Reshaping a nanobody against a stress-response A/B barrel protein

The target was a stress-response A/B barrel domain-containing protein from Flavobacteriaceae, or possibly one domain of it. Its binding site spanned a loop, a helix and neighbouring strands, mixing exposed backbone, hydrophobic side chains and a few charges. The binder was a 119-residue nanobody, numbered here sequentially along its chain. All structures and binding outcomes below came from computation, and none was measured.

Target sequence: MQRRNFITGTAAAALASGILSKTVIDEIAPAKQFYNHYLLFWLKKDLTAQEVANFPQFFEELGKLPYLKSIHYGGPANSSPRKVLDNSFSYNVVMTFDSLEDLETYGKLPKHLEIVKKYSVYWDKMQVHDSVLK

Starting nanobody: QVKLEESGGGLVQAGRSLRLSCAASEHLLNYLYTGWFRQAPGKERESVAVILSADGYTSYADSVKGRFTISRDNAKKTLYLQMNSLKPEDTAVYYCAAEGARYGSGMSWGQGTQVTVSS

Predicted starting complex, target first:
């Protein structure tokens, strides 16, 4: 998205000459891309209450690792039902990265592999969607 | 802030039943799960029963399976714990809890209701 402060006349020239202002720089810079690492989890149906209550710690531990731009986790929204709406998952997580290299480096971290192994016994199924967004 | 208020605790004889209620200030489906926890004197708080918001799946501690039933009334924003065949070992403060979805936010807790089971 390009955004510029559009001033005509002498004031616009002074802004342009003074700094190559934030507004001008924003117009020149390419649109920022980022990468979304989106996971869906279906928990096992034989977990104890303590295991179910403990599962969110998986995402808390993942969020402490480097290379990650942001992490948010949750479950199906309480939105109005639709035929195309798949609310069958237990938990989901949205992780964002500034580059594909960061996403791939994050996934190979020894600590990341350790955390995944620790919690993988909690789910029957998981699904991953990697995408580029702007 | 989310408010959770427990009620229904008290003194009860072993073998009898008790029903706990938890009134929430928000719709129960706004959480990842809601549930009941308990803490006996000198012990760590333990999960007793949980119900997932997504599909209503219920799960229990092994020590209460077959005796306790968690349920909810979404219209009344109320979570229940039916406790049958109570044992002295069930004596504890019982807490209603709800798990938010935000990283680092943790659990919302009620103030607790005492359940004492006499022999």
């Amino acid at each position: 998205m390009q955004r510029r402060n559009f001033i005509t006349g002498t004031a616009a020239a002074a802004l342009a000459s003074g700094i190559l202002s934030k507004t001008v720089i924003d117009e020149i810079a390419p649109a920022k891309q980022f990468y979304n690492h989106y996971l869906l989890f279906w928990l096992k149906k034989d977990l104890t209450a303590q295991e179910v209550a403990n599962f969110p710690q998986f995402f808390e531990e993942l969020g402490k690792l480097p290379y990650l731009k942001s992490i948010h986790y949750g479950g199906p929204a309480n939105s109005s039902p639709r035929k195309v709406l798949d609310n069958s998952f237990s938990y989901n997580v949205v992780m964002t990265f500034d580059s594909l290299e960061d996403l791939e480096t994050y996934g190979k971290l020894p600590k990341h592999l350790e955390i995944v192994k620790k919690y993988s016994v909690y789910w029957d199924k998981m699904q991953v969607h990697d995408s580029v967004l702007k | 802030q989310v408010k959770l208020e427990e009620s229904g605790g008290g003194l009860v004889q072993a073998g009898r039943s008790l029903r706990l209620s938890c009134a929430a200030s928000e719709h129960l489906l706004n959480y990842l799960y809601t549930g009941w926890f308990r803490q006996a004197p000198g012990k760590e708080r333990e999960s007793v029963a949980v119900i997932l918001s997504a599909d209503g799946y219920t799960s229990y501690a092994d020590s209460v399976k077959g005796r306790f039933t968690i349920s909810r009334d979404n219209a009344k924003k109320t979570l229940y714990l039916q406790m049958n065949s109570l044992k002295p070992e069930d004596t504890a403060v019982y807490y209603c809890a709800a798990e938010g979805a935000r990283y680092g936010s943790g659990m919302s807790w009620g103030q607790g209701t005492q359940v004492t089971v006499s022999s």

At the start, the nanobody's CDR1 reached the target's Ala53 and the strand residues Tyr73 and Tyr91. CDR2 lay along the target's stretch from Lys45 to Ala49, and CDR3 met the helix around Glu60. Each step made one or more substitutions in the best design so far, called the parent, and was judged against it.

The first step combined Tyr33→Trp, Ser59→Lys, Glu99→Ile and Arg102→Thr, and was predicted to be harmful. In the parent, Tyr33 and Ser59 hydrogen-bonded to target backbone, Glu99 rested on the target's Pro56, and Arg102 grazed its Tyr73. The variant could not be placed reliably. Larger side chains at 33 and 59 may have crowded the backbone, but no single cause could be identified.

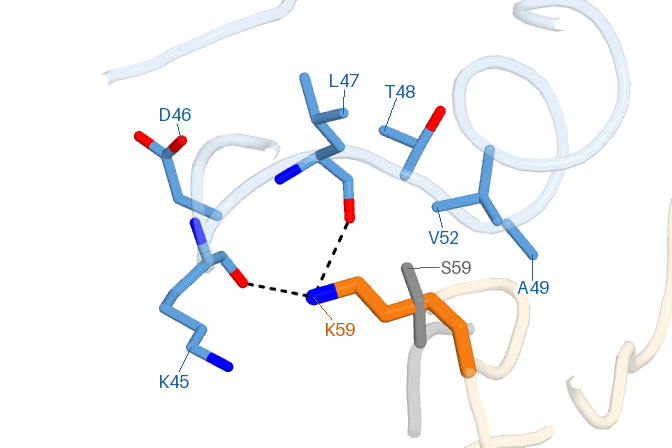
Ser59→Lys beside the target's Leu47, Thr48 and Ala49, with the old side chain in gray, the new one in orange and target residues in blue. Dashes in these pictures mark polar contacts in a single prediction; the text goes by what most predictions agree on, which may be fewer bonds.

Next came Ser59→Gly alone, which was predicted to be very helpful. This CDR2 serine had hydrogen-bonded to the backbone of the target's Leu47, Thr48 and Ala49, which glycine only brushed. In exchange, the binder's Tyr57 gained packing and a backbone hydrogen bond with Leu47, and its Ala54 reached the target's Ser90. Removing the side chain probably let CDR2 settle closer, a fit worth more than the serine's bonds. This variant became the parent.

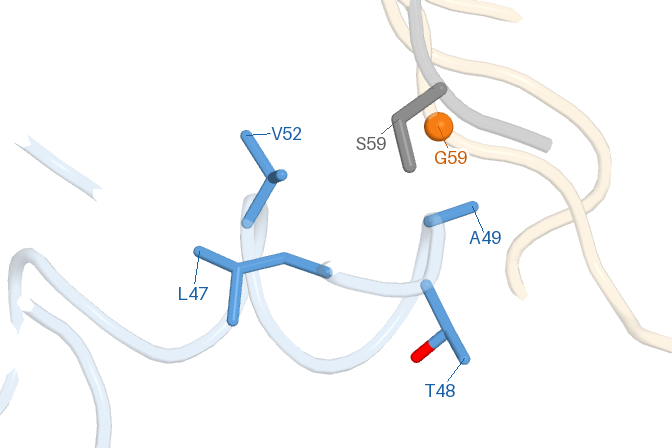
Ser59→Gly with the target's Leu47, Thr48, Ala49 and Val52.

The CDR1 pair Leu29→Asp and Tyr33→Phe was predicted to be helpful. Aspartate gave up most of the leucine's contact with the target's Asn78. Phenylalanine lost the tyrosine's hydrogen bond to Ala53 and its contact with Val52, and lay against the target's Ala53 and Pro56, while the binder's framework Phe37 also reached Ala53. A plain aromatic ring plausibly suited this nonpolar helix face, though the two substitutions were not separated. Both were carried forward.

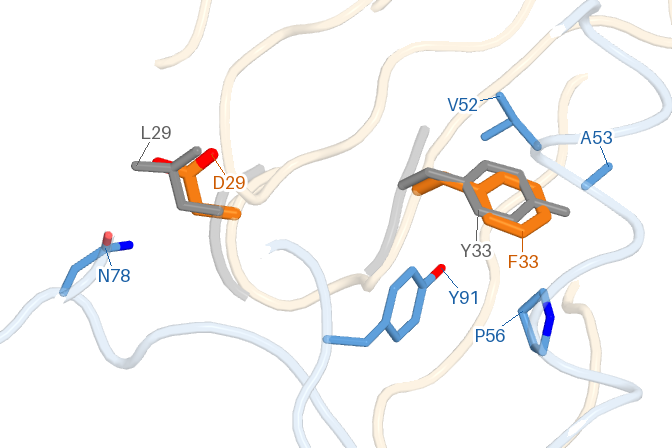
Tyr33→Phe and Leu29→Asp with the target's Val52, Ala53, Pro56 and Asn78.

Ala54→Gly with Tyr103→Phe was a harmful combination in the prediction. In CDR3, phenylalanine kept the tyrosine's contacts with the target's Glu60, Gly63, Ile71 and Tyr73. In CDR2, glycine lost the alanine's packing against the target's Ser90 and hardly reached Pro76, making the missing methyl group the likelier cause.

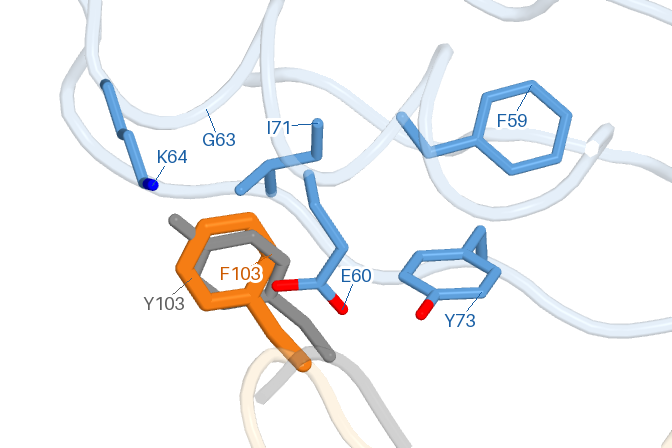
Tyr103→Phe among the target's Glu60, Gly63, Ile71 and Tyr73.

Leu32→Phe and Tyr57→Leu together were predicted to be very harmful. Phenylalanine met the same target residues as Leu32 had: Tyr73, Gly74 and Tyr91. Tyr57, however, had covered the target's Lys45, Asp46, Leu47 and Val52 and bonded to the Leu47 backbone, whereas leucine retained only Lys45. The binder's Phe37 also left Ala53. Lacking both ring and hydroxyl, leucine seemed a poor match for this loop.

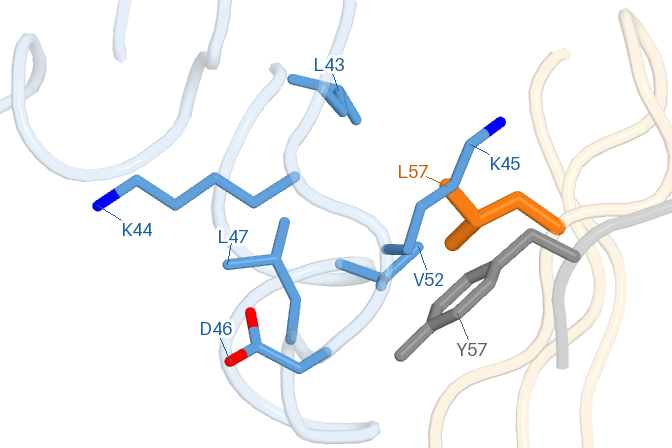
Tyr57→Leu beside the target's Lys45, Asp46, Leu47 and Val52.

On its own, Tyr103→Phe was predicted to be harmless, leaving the design about level with the parent. The ring still sat against the target's Glu60, Ile71 and Tyr73, though no longer Gly63, so the hydroxyl appeared dispensable. The parent was retained.

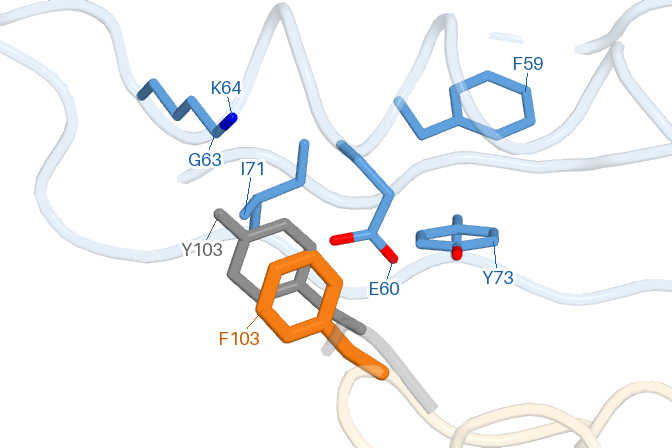
Tyr103→Phe with the target's Glu60, Gly63, Ile71 and Tyr73.

The following step introduced Leu32→Gln and Val50→Asn, with a strongly harmful predicted effect. Leu32 had nestled against the target's Tyr73 and Tyr91, and CDR2's Val50 against its Ala49 and Val52. No dependable model of the complex emerged. Burying polar amides on these hydrophobic patches would probably mean shedding water without gaining hydrogen bonds in return.

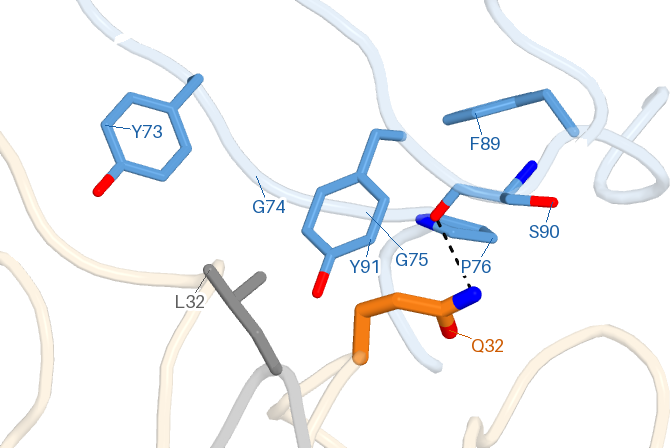
Leu32→Gln near the target's Tyr73, Gly74 and Tyr91.

Asp55→Ala, Tyr57→Ser, Gly59→Asn and Arg102→Tyr were jointly predicted to be harmful. Alanine could not keep the salt bridge from Asp55 to the target's Lys45, and serine kept none of Tyr57's contacts. Asn59 bonded to the target's Leu47 backbone and touched Val52, while position 102 stayed marginal. Small gains and losses elsewhere suggested a shifted fit that did not repay the missing ring and charge.

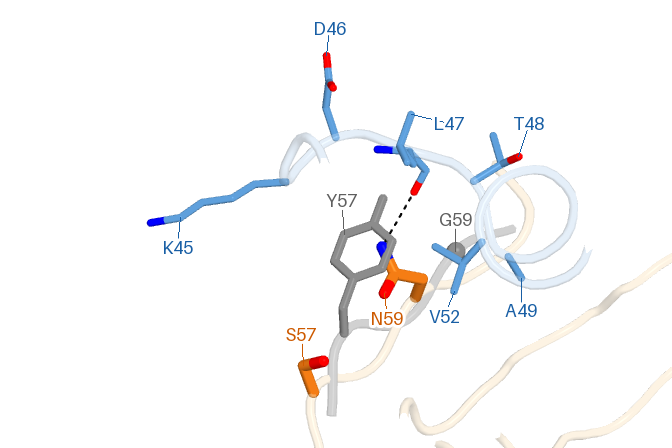
Gly59→Asn and Tyr57→Ser along the target's Lys45 to Ala49, with Val52.

Ala54→Gly, now alone, was predicted to be harmful. Packing against the target's Pro76 and Ser90 again shrank to a faint touch on Pro76. The methyl group apparently helped in this parent, and its loss could account for the earlier result with Tyr103→Phe.

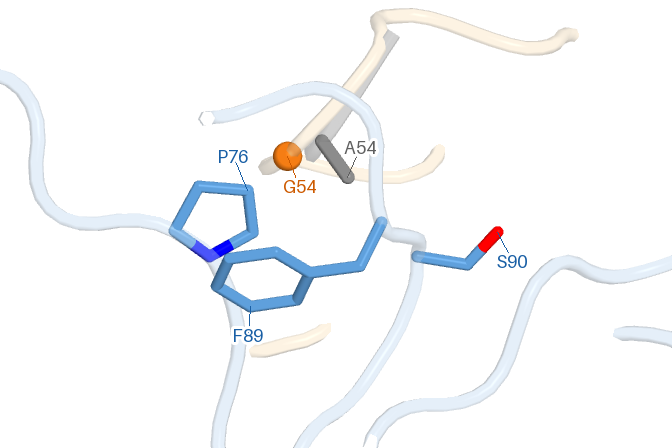
Ala54→Gly beside the target's Pro76, Phe89 and Ser90.

For Leu32→Tyr, Asp55→Trp, Tyr57→Trp and Tyr103→Leu, the prediction was very harmful. The binder had no well-defined position on the target. Bulkier side chains had replaced those facing the target's Tyr91, Lys45 and Leu47, and the ring facing Ile71 was gone. Crowding was plausible, but could not be pinned on any one position.

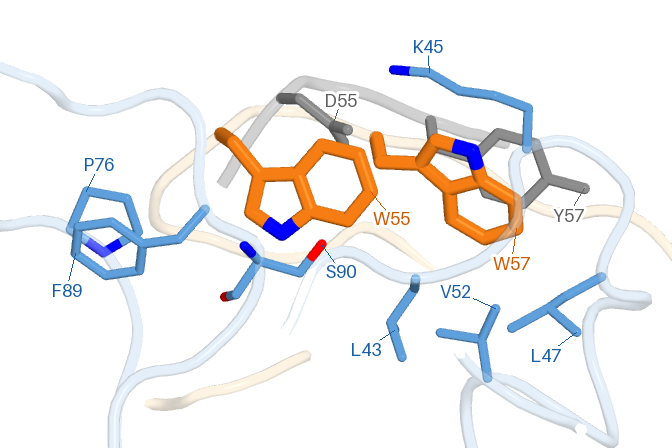
Tyr57→Trp and Asp55→Trp near the target's Lys45, Leu47, Val52 and Pro76.

Gly59→Ile with Arg102→Ile was also predicted to be very harmful, and the binding arrangement became uncertain. Arg102 had only skimmed the target's Glu60 and Tyr73. Gly59 lay near the backbone from Leu47 to Ala49, where even serine had fared worse, so a branched side chain there was the more likely obstacle.

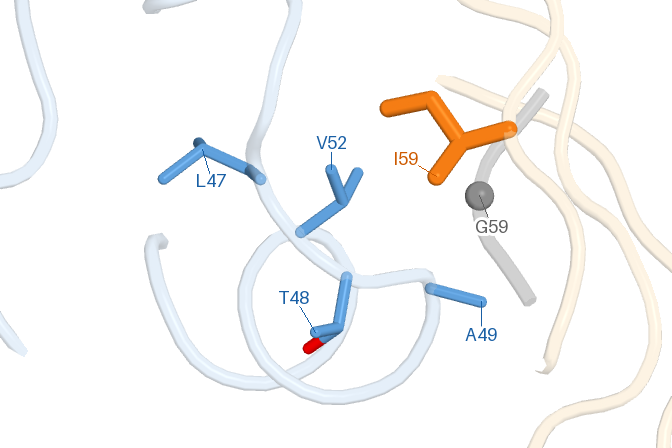
Gly59→Ile beside the target's Leu47, Thr48 and Ala49.

Leu52→Ile, Asp55→Asn, Tyr103→Glu and Gly104→Arg made a harmful set by prediction. In CDR2, the binder's residue 52 moved from the target's Tyr91 to Leu43 and Val52, Asn55 traded the salt bridge for a hydrogen bond to Ser90, and Tyr57 let go of Leu47 and Val52. Positions 103 and 104 both disengaged, costing the ring's packing and the backbone bond from Gly104 to the target's Glu60. A glutamate so near Glu60 may also have been repelled.

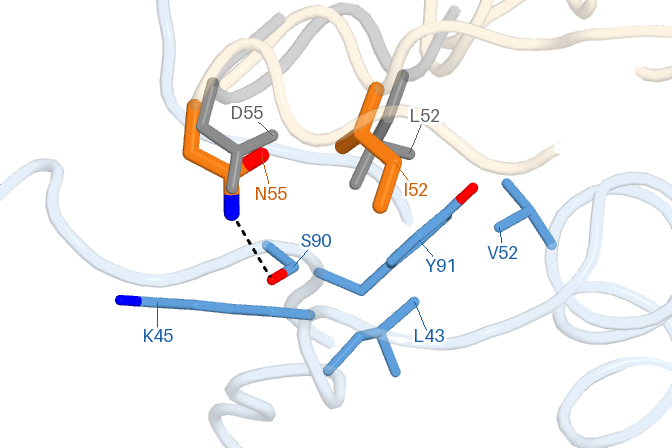
Leu52→Ile and Asp55→Asn with the target's Leu43, Lys45, Val52, Ser90 and Tyr91.

Another step joined Leu32→Val, Tyr57→Gly, Ala101→Leu and Tyr103→Asp, and was predicted to be severely harmful. Ala101 had been only lightly in touch with the target's Tyr73, but the other substitutions shortened or removed side chains that gripped the strands, loop and helix. Those losses probably explained why no trustworthy complex was obtained.

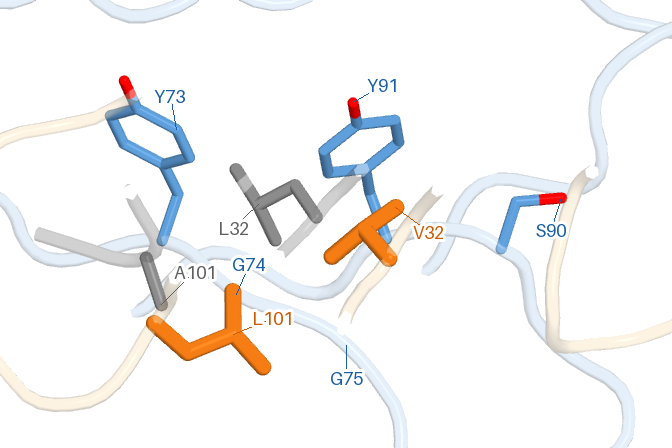
Leu32→Val and Ala101→Leu near the target's Tyr73, Gly74 and Tyr91.

A very harmful effect was predicted for Ala54→Tyr, Tyr57→Ser, Gly59→Ser and Tyr103→Val, again without a reliable placement. The rings facing the target's Leu47 and Ile71 were removed, bulk was added beside its Pro76, and the less favorable serine returned at 59. Any of these could have contributed.

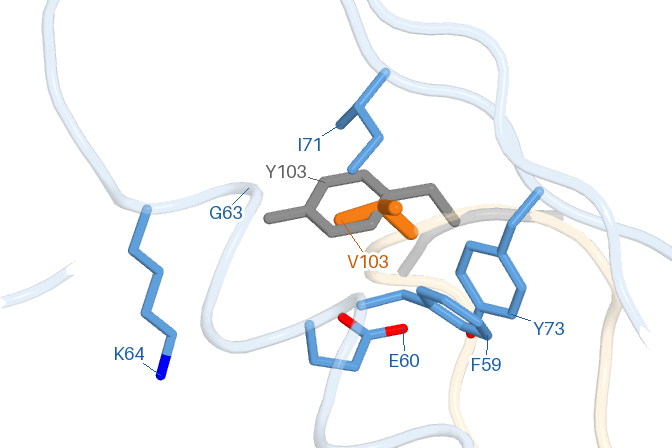
Tyr103→Val among the target's Glu60, Gly63, Ile71 and Tyr73.

The single substitution Asp55→Ser was predicted to be harmful. Serine rested on the target's Pro76 instead of pairing with Lys45. The binder's Leu52, Ala54 and Tyr57 gained contacts with the target's Val52, Gly75 and Leu43, respectively, but Phe33 left Pro56, Phe37 left Ala53 and Ala54 left Ser90. The new packing seemingly did not offset these losses and the broken salt bridge.

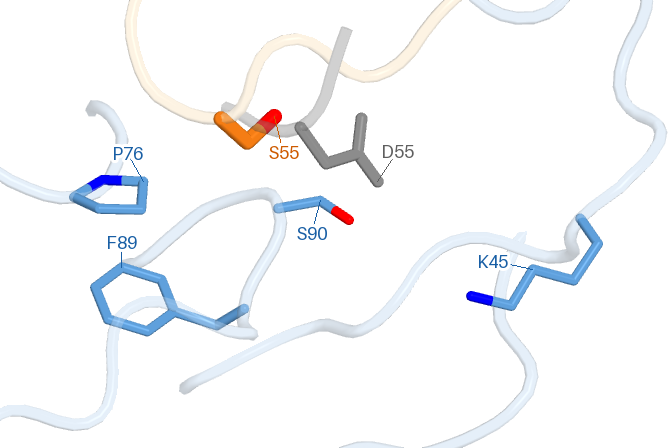
Asp55→Ser with the target's Lys45, Pro76 and Ser90.

Leu52→Ile and Asp55→Asn returned alongside Ala101→Ser and Tyr103→Val, and the set was predicted to be harmful. As before, Ile52 left the target's Tyr91 for Val52, Asn55 bonded to Ser90, and Tyr57 lost Leu47 and Val52. Position 101 remained peripheral. Val103 made no lasting contact, suggesting that a short hydrophobic side chain could not reach where the ring had.

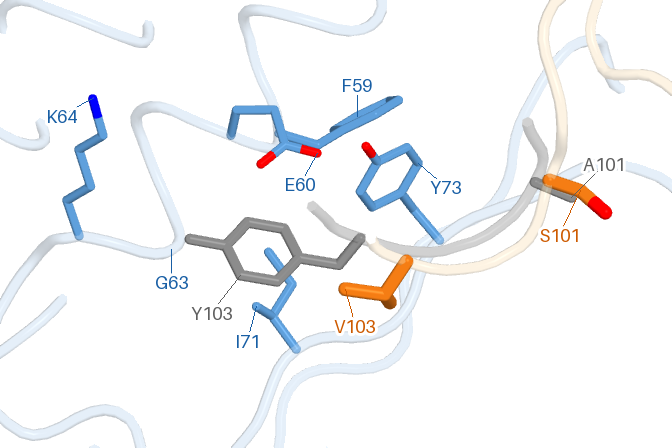
Tyr103→Val and Ala101→Ser near the target's Glu60, Ile71 and Tyr73.

Asp29→Asn with Gly59→Asp was predicted to be very harmful, leaving the complex poorly defined. Asp29 had scarcely met the target's Asn78, so suspicion fell mainly on position 59. Aspartate would have put both bulk and negative charge near the backbone carbonyls from Leu47 to Ala49.

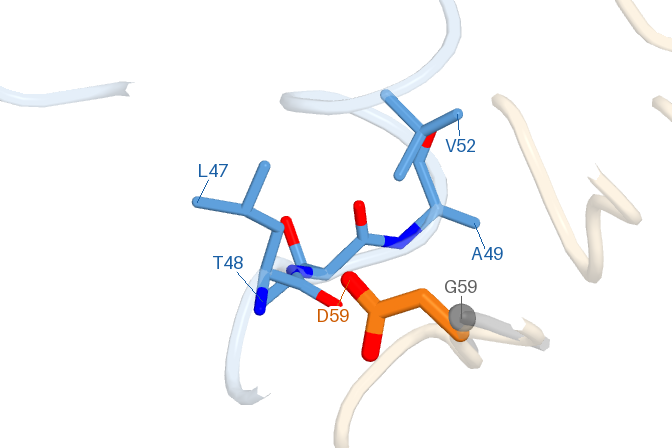
Gly59→Asp, with the variant overlaid on the parent's pose, beside the target's Leu47, Thr48 and Ala49.

Ala54→Gly, Asp55→Ser, Glu99→Gln and Tyr103→Phe were predicted to be helpful together. Gly54 hardly touched the target's Pro76, Ser55 leaned on it in place of the salt bridge, Gln99 left Pro56, and Phe103 kept the tyrosine's contacts. The binder's Leu32 exchanged the target's Gly74 for Pro56, its Leu52 gained Val52, and its Tyr57 exchanged Lys45 for Leu43, while Phe37 left Ala53. Separately, the substitutions at 54 and 55 had been harmful and that at 103 harmless, and Glu99→Gln was never tried alone. The interface may have resettled onto more hydrophobic surface, but the contacts did not reveal which substitution mattered. All four were kept.

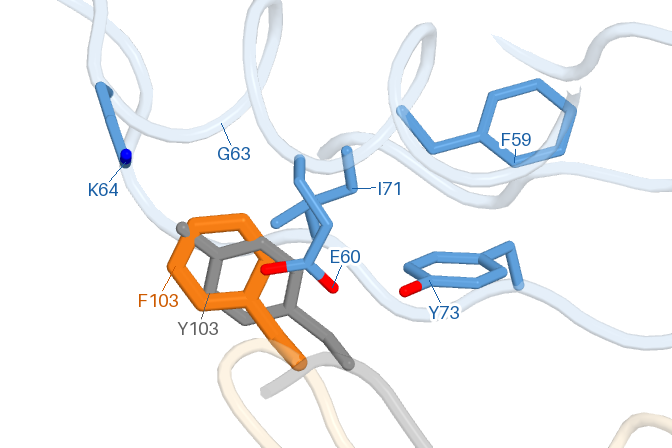
Tyr103→Phe against the target's Glu60, Gly63, Ile71 and Tyr73.

That variant was the best overall, with a confidently modelled interface and a large predicted improvement over the start. It carried Leu29→Asp, Tyr33→Phe, Ala54→Gly, Asp55→Ser, Ser59→Gly, Glu99→Gln and Tyr103→Phe.

Final nanobody: QVKLEESGGGLVQAGRSLRLSCAASEHLDNYLFTGWFRQAPGKERESVAVILSGSGYTGYADSVKGRFTISRDNAKKTLYLQMNSLKPEDTAVYYCAAQGARFGSGMSWGQGTQVTVSS

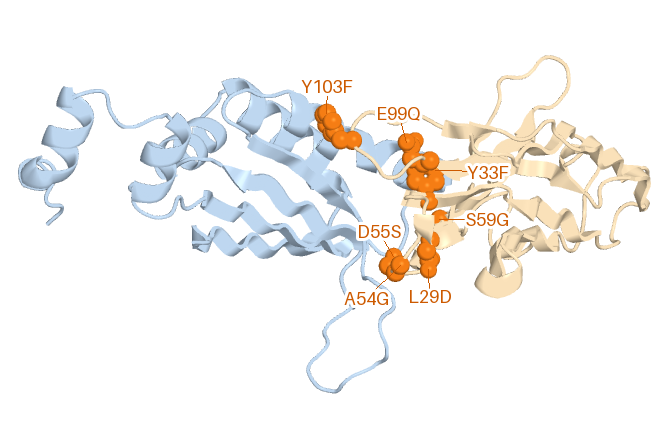
The whole final complex, with the target in pale blue, the binder in pale orange and side chains that differ from the start as orange spheres.

For this target, the predictions favored hydrophobic packing supported by backbone hydrogen bonds. Along the target's loop, they favored glycine at binder position 59 and tyrosine at 57, which finally packed against Leu43, Lys44 and Val52 and bonded to the Lys44 backbone. The binder's Leu32, Phe33, Val50 and Leu52 covered the nonpolar surface formed by the target's Ala49, Val52, Ala53, Pro56, Tyr73 and Tyr91. Position 103 suited either tyrosine or phenylalanine against the target's Ile71 and Tyr73. Backbone bonds from the binder's Tyr60 to the target's Ala49, and from Gly104 to the target's Glu60, were present at both start and finish.

The predictions argued against any tested side chain at 59, replacing Tyr57, losing the ring at 103, and polar residues at 32 and 50, although most of that evidence came from combined substitutions. Positions 54 and 55 depended on context: the methyl group and the salt bridge to the target's Lys45 were each worth keeping when changed alone, yet the best predicted design had neither.